# Reshaping a minibinder, mutation by mutation

Our target was a low-complexity protein from Chloroflexota.

Target sequence: MSSLSRKSLISKIRSGESLRGINLTDCDLSNANLYRVDLSGVDLSGSSLADCNLRESSLRETNLSGCDLSRVDLRGSDVMRGDFSNSQIRGADFRLADLRGADFSGSNLRRANFSGAKLVNANFSGCNIQKTDFMGADLSDSNMSGTEWEETYFVGANLTGATLPDTK

Starting binder: MTIELIKLLAGMFESSNKNHEAFKFLSDEELEKYKNSFKIKLEQFTEELEEAKKKGEEAEYEVRRIINGVKRSLEYVKKEEEKRKQ

Every structure and binding effect here was predicted by a model, not measured in a laboratory.

## Round 1: F13I/I66L

We began with F13I/I66L. The binder's loop residue F13 lay against target M135, G136, V155 and G156, while I66, in helix 4, grazed target L96 and G116.

Predicted binding was worse than that of the starting design, which remained our reference. No reliable pose emerged. Perhaps isoleucine could not replace the broad aromatic ring, but either mutation could have been responsible.

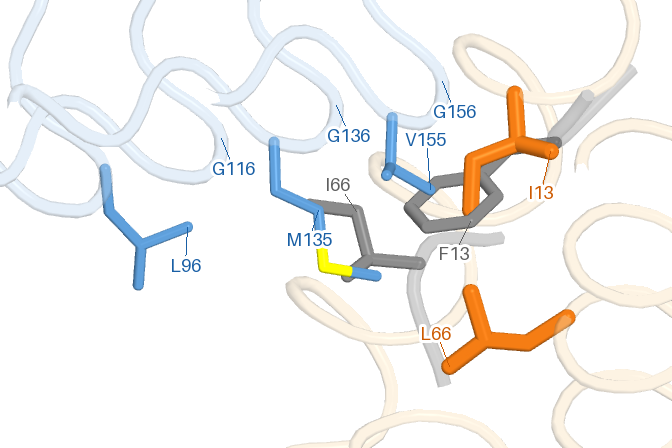
F13I/I66L, with old side chains gray, new ones orange, and target residues including L96, M135 and V155 blue. Each close-up shows one of several predicted models, with close polar atoms joined by dashes; the description keeps to bonds found in a majority of the models.

## Round 2: A10L

Next, A10L enlarged a helix 1 alanine that touched target L159. The prediction was a regression from the reference. The binder could not be placed with confidence, possibly because leucine needed more room than this spot offered.

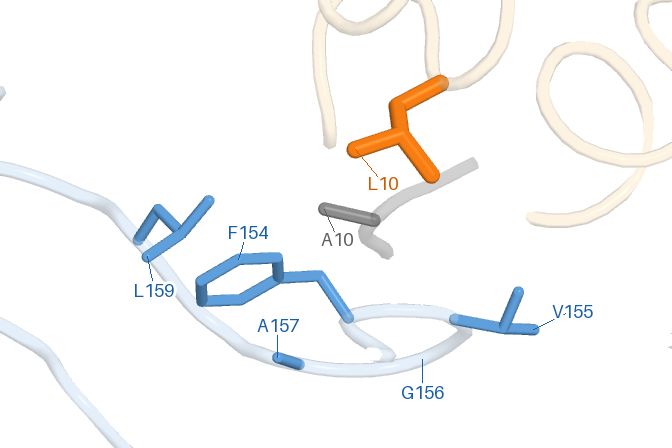
A10L laid onto the earlier pose, near target F154, G156 and L159.

## Round 3: R65Y

R65Y replaced a helix 4 arginine that hydrogen-bonded to the backbone of target G136. Against the reference, predicted binding was stronger, and we carried Y65 forward.

Yet the tyrosine made no consistent target contact, and binder Q44 lost its packing against target R95. The contacts did not explain this gain.

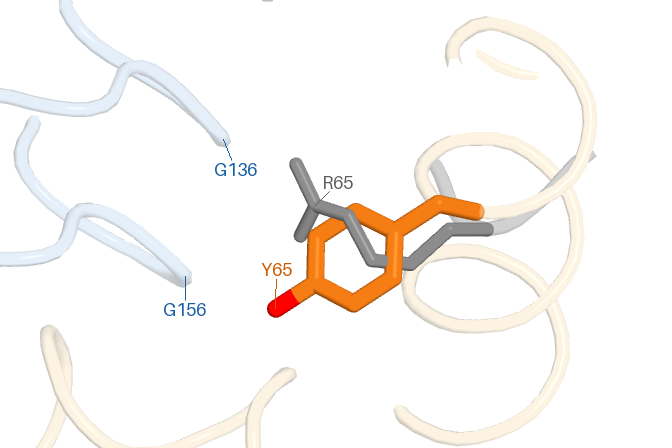
R65Y beside target G136 and G156.

## Round 4: E14P/I66V

E14P/I66V changed a loop glutamate with no lasting target contact and the helix 4 isoleucine resting on target G116.

With this pair, the binder was predicted to grip far worse, and its placement became uncertain. Proline may have strained the loop, or the shorter valine may have weakened packing.

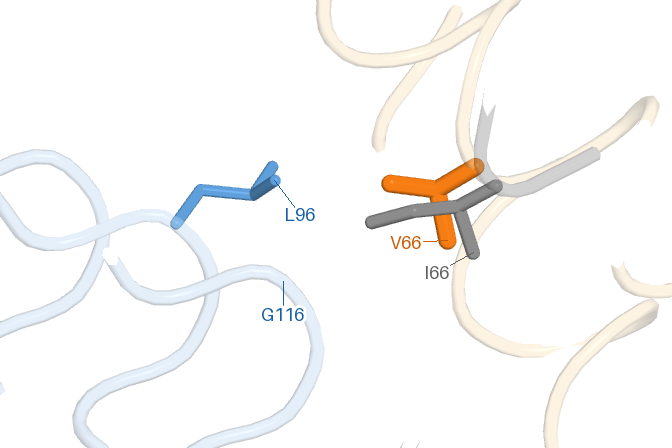
I66V near target L96 and G116.

## Round 5: I3K/F13S

Then came I3K/F13S. In helix 1, I3 leaned on target W149 and T167, while binder F13 covered the target patch around M135 and V155.

The computed outcome was a large loss, with no dependable pose. Both mutations made hydrophobic side chains polar, which probably cost favorable burial, though we could not divide the blame.

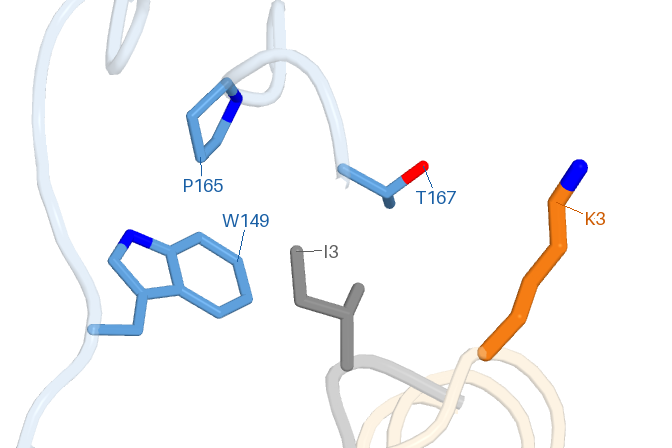
I3K laid onto the earlier pose, near target W149, P165 and T167.

## Round 6: K7P

K7P replaced a helix 1 lysine lying against target L164. Compared with the reference, it produced far looser predicted binding and no convincing pose. Proline lacks the backbone hydrogen that a helix uses for bonding, so it plausibly distorted this contact-bearing helix.

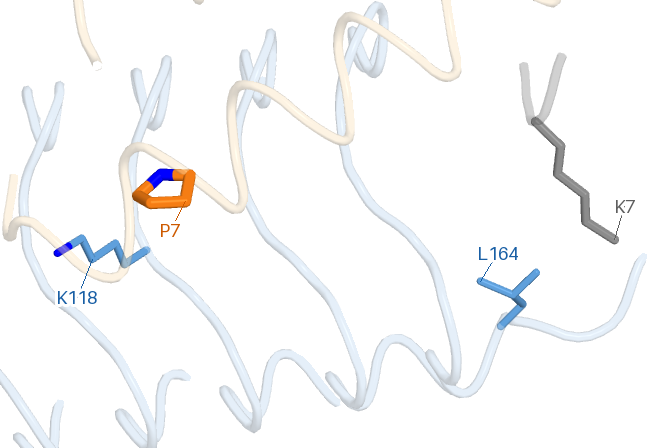
K7P laid onto the earlier pose, with target K118 and L164.

## Round 7: I3L/K41Y

I3L/K41Y revisited the isoleucine on target W149 and T167 and also altered helix 3. There, K41 formed a salt bridge with target D133, hydrogen-bonded to S115 and touched M135.

Predicted binding was far worse than the reference's, and the complex had no settled arrangement. Losing the positive charge facing target D133 was a plausible cause, although I3L could have contributed.

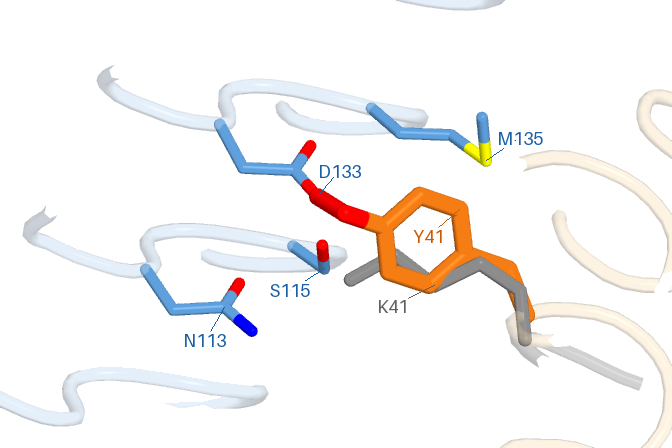
K41Y among target N113, S115, D133 and M135.

## Round 8: L9M/F38W

L9M/F38W altered two neighbors of target V155. In helix 1, L9 also shared a backbone hydrogen bond with target G156; in helix 3, F38 also touched target M135.

The model returned a large regression from the reference, without a trustworthy pose. Tryptophan may have been too bulky, but this round could not separate the mutations.

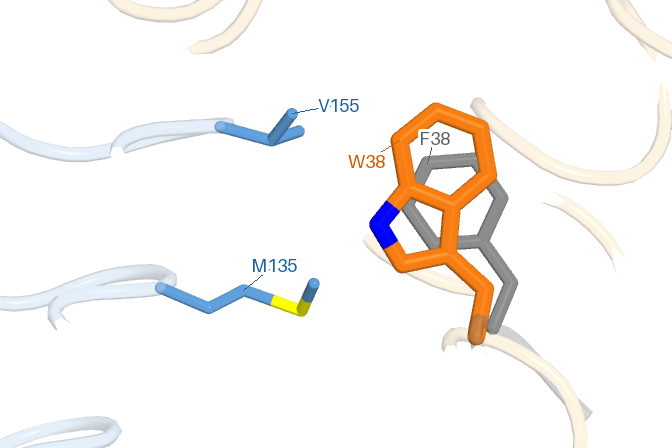
F38W laid onto the earlier pose, beside target M135 and V155.

## Round 9: S37H/Q44E

Both mutations in S37H/Q44E fell in helix 3, where S37 only brushed target M135 and Q44 hydrogen-bonded to target R95. Against the reference, predicted binding was far stronger, so we kept both.

H37 now hydrogen-bonded to target D133 and nestled against D133, M135 and Y153. E44 lay along target R95 and formed a salt bridge with it. Fuller packing and complementary charge could each have helped; neither was tested alone.

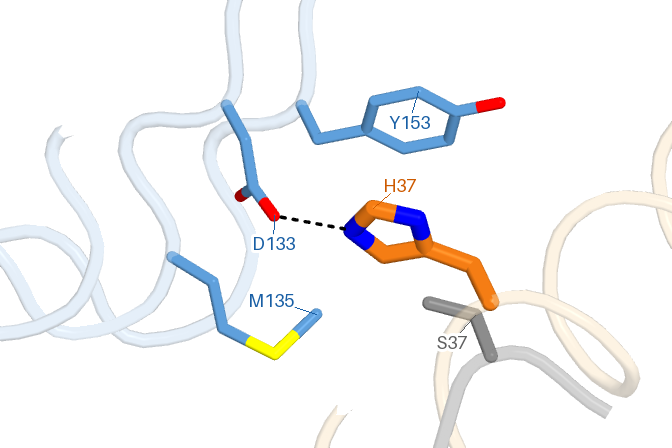
S37H with target D133, M135 and Y153.

## Round 10: V63A

V63A trimmed a helix 4 valine resting on target L96. The binder was expected to grip worse than the reference.

Alanine scarcely reached target L96, and binder E48 lost contact with it too. Binder E58 gained a salt bridge to target K118, and binder I66 met target G136, but these apparently did not offset the lost packing.

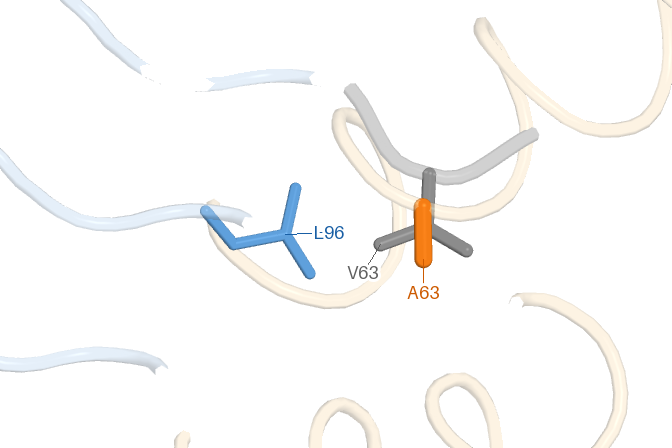
V63A beside target L96.

## Round 11: K41E

K41E reversed the charge of the helix 3 lysine that paired with target D133 and touched M135. The predicted outcome for binding was a loss.

E41 still touched target M135 and hydrogen-bonded to N113, but put negative charge beside D133, making repulsion the likely explanation. Binder E48 also slipped off target L96.

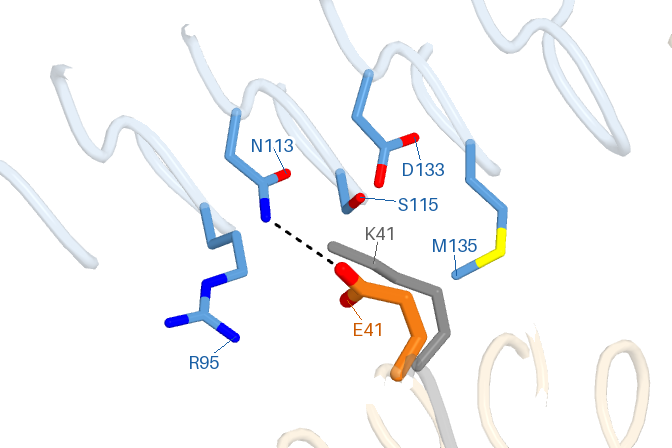
K41E among target N113, S115, D133 and M135.

## Round 12: F38W

F38W now came alone, replacing the helix 3 ring against target M135 and V155. Compared with the reference, it produced far looser modelled binding.

W38 kept target V155 but lost M135, which binder F45 picked up, and binder F13 lost target V155. The larger ring seemed to disrupt a closely fitted cluster.

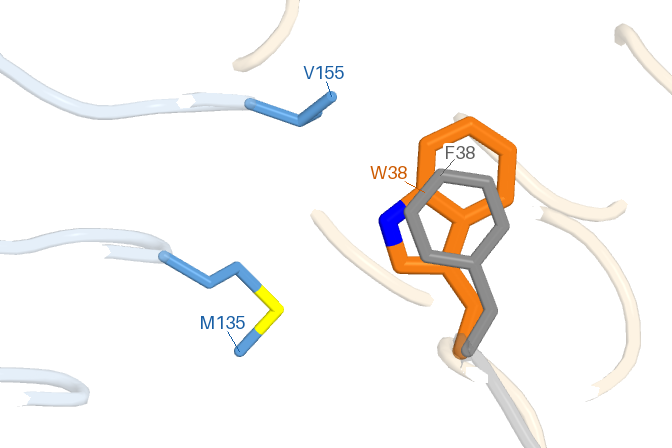
F38W with target M135 and V155.

## Round 13: K7L/E44Y

K7L/E44Y replaced the helix 1 lysine on target L164 and the helix 3 glutamate paired with target R95. Computed binding was far worse than the reference's.

L7 touched target W149 and L164, Y44 lay against target R75 and R95, and binder K41 gained packing on target S115. However, the salt bridges from binder E44 and E48 to target R95 and R75 vanished, as did binder A10's contact with target L159. The added packing probably could not repay the lost charge pairing, though neither mutation was isolated.

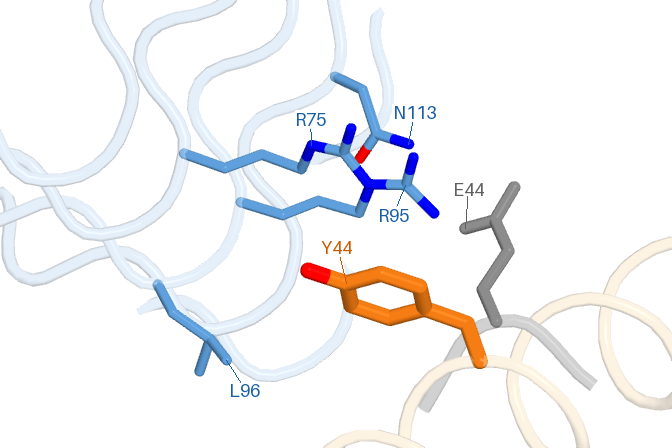
E44Y near target R75, R95, L96 and N113.

## Round 14: Y34K/K41F

Within helix 3, Y34K/K41F swapped out the tyrosine on target Y153 and V155 and the lysine on target D133 and M135.

The prediction showed a large regression from the reference, with no clear bound position. The pair put charge against a largely hydrophobic patch and removed it opposite an aspartate; either mismatch might have mattered.

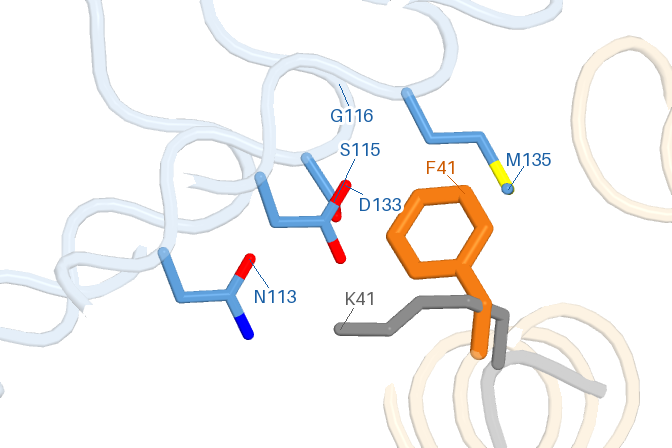
K41F laid onto the earlier pose, near target S115, D133 and M135.

## Round 15: E14N/E60P

E14N/E60P replaced two binder loop glutamates, neither in regular contact with the target. Against the reference, predicted binding was stronger, and both mutations went forward.

Neither new residue engaged the target steadily. Elsewhere, binder E51 formed a salt bridge with target R55, binder E62 met target G116, and binder K55 approached the like-charged target R36. Binder K7 and F13 lost target L164 and G136, respectively. These mixed shifts offered no clear explanation; altered loop shape or charge may have helped indirectly.

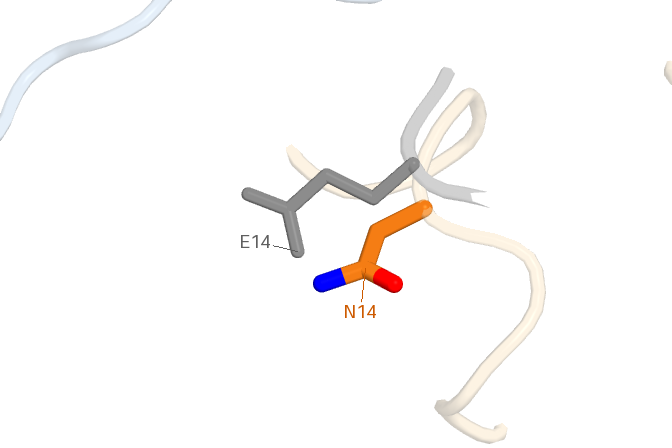
E14N, with no target residue close enough to draw.

## Round 16: F13V/E51T

F13V/E51T changed the loop phenylalanine on target M135, V155 and G156, and the helix 3 glutamate paired with target R55. This binder was predicted to grip far worse than the reference.

V13 no longer reached target M135, although binder V70 now did, and T51 had no stable partner. Binder E62 and Y65 also lost their holds on target G116 and G156. Losing the ring, the salt bridge or both could have explained the drop.

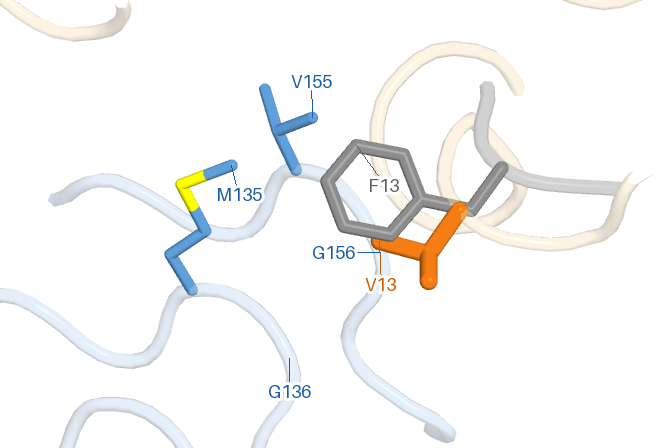
F13V with target M135, G136, V155 and G156.

## What this target wanted

The best design came from round 15 and carried E14N/S37H/Q44E/E60P/R65Y. Its predicted binding was far better than the starting design's, with a confidently modelled interface.

Final binder: MTIELIKLLAGMFNSSNKNHEAFKFLSDEELEKYKNHFKIKLEEFTEELEEAKKKGEEAPYEVRYIINGVKRSLEYVKKEEEKRKQ

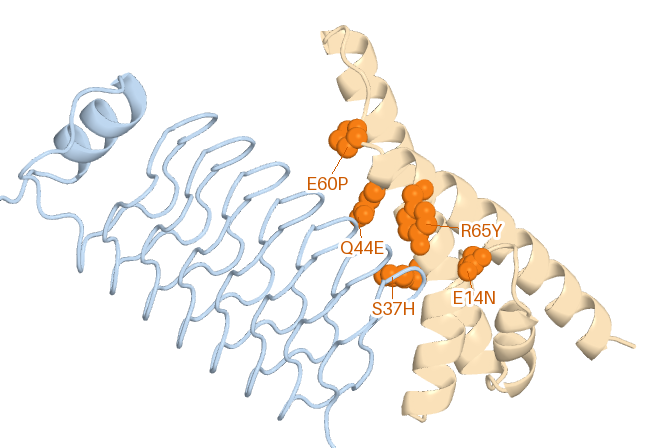
The final complex, with the target pale blue, the binder pale orange and side chains that differ from the start as orange spheres.

So what did the predictions favor? Against the target's loops, they favored closely fitted hydrophobic side chains. Binder F13, Y34 and F38 covered the target patch of M135, Y153 and V155. Binder I3, I6 and a small A10 met the target's W149 and F154 region, while binder F45 and V63 covered target L96.

Around that packing, they favored complementary polar groups: binder H37 and a positive K41 facing target D133, and negative binder E44 and E51 facing target R95 and R55. They also preferred tyrosine at binder position 65, which ultimately touched target G136 and hydrogen-bonded to the G156 backbone.

They disfavored extra bulk at binder positions 10 and 38, alanine at 63, negative charge at 41 and proline at 7. Every design that replaced binder F13 also fared worse, though always alongside another mutation, so keeping that ring was the safer predicted choice.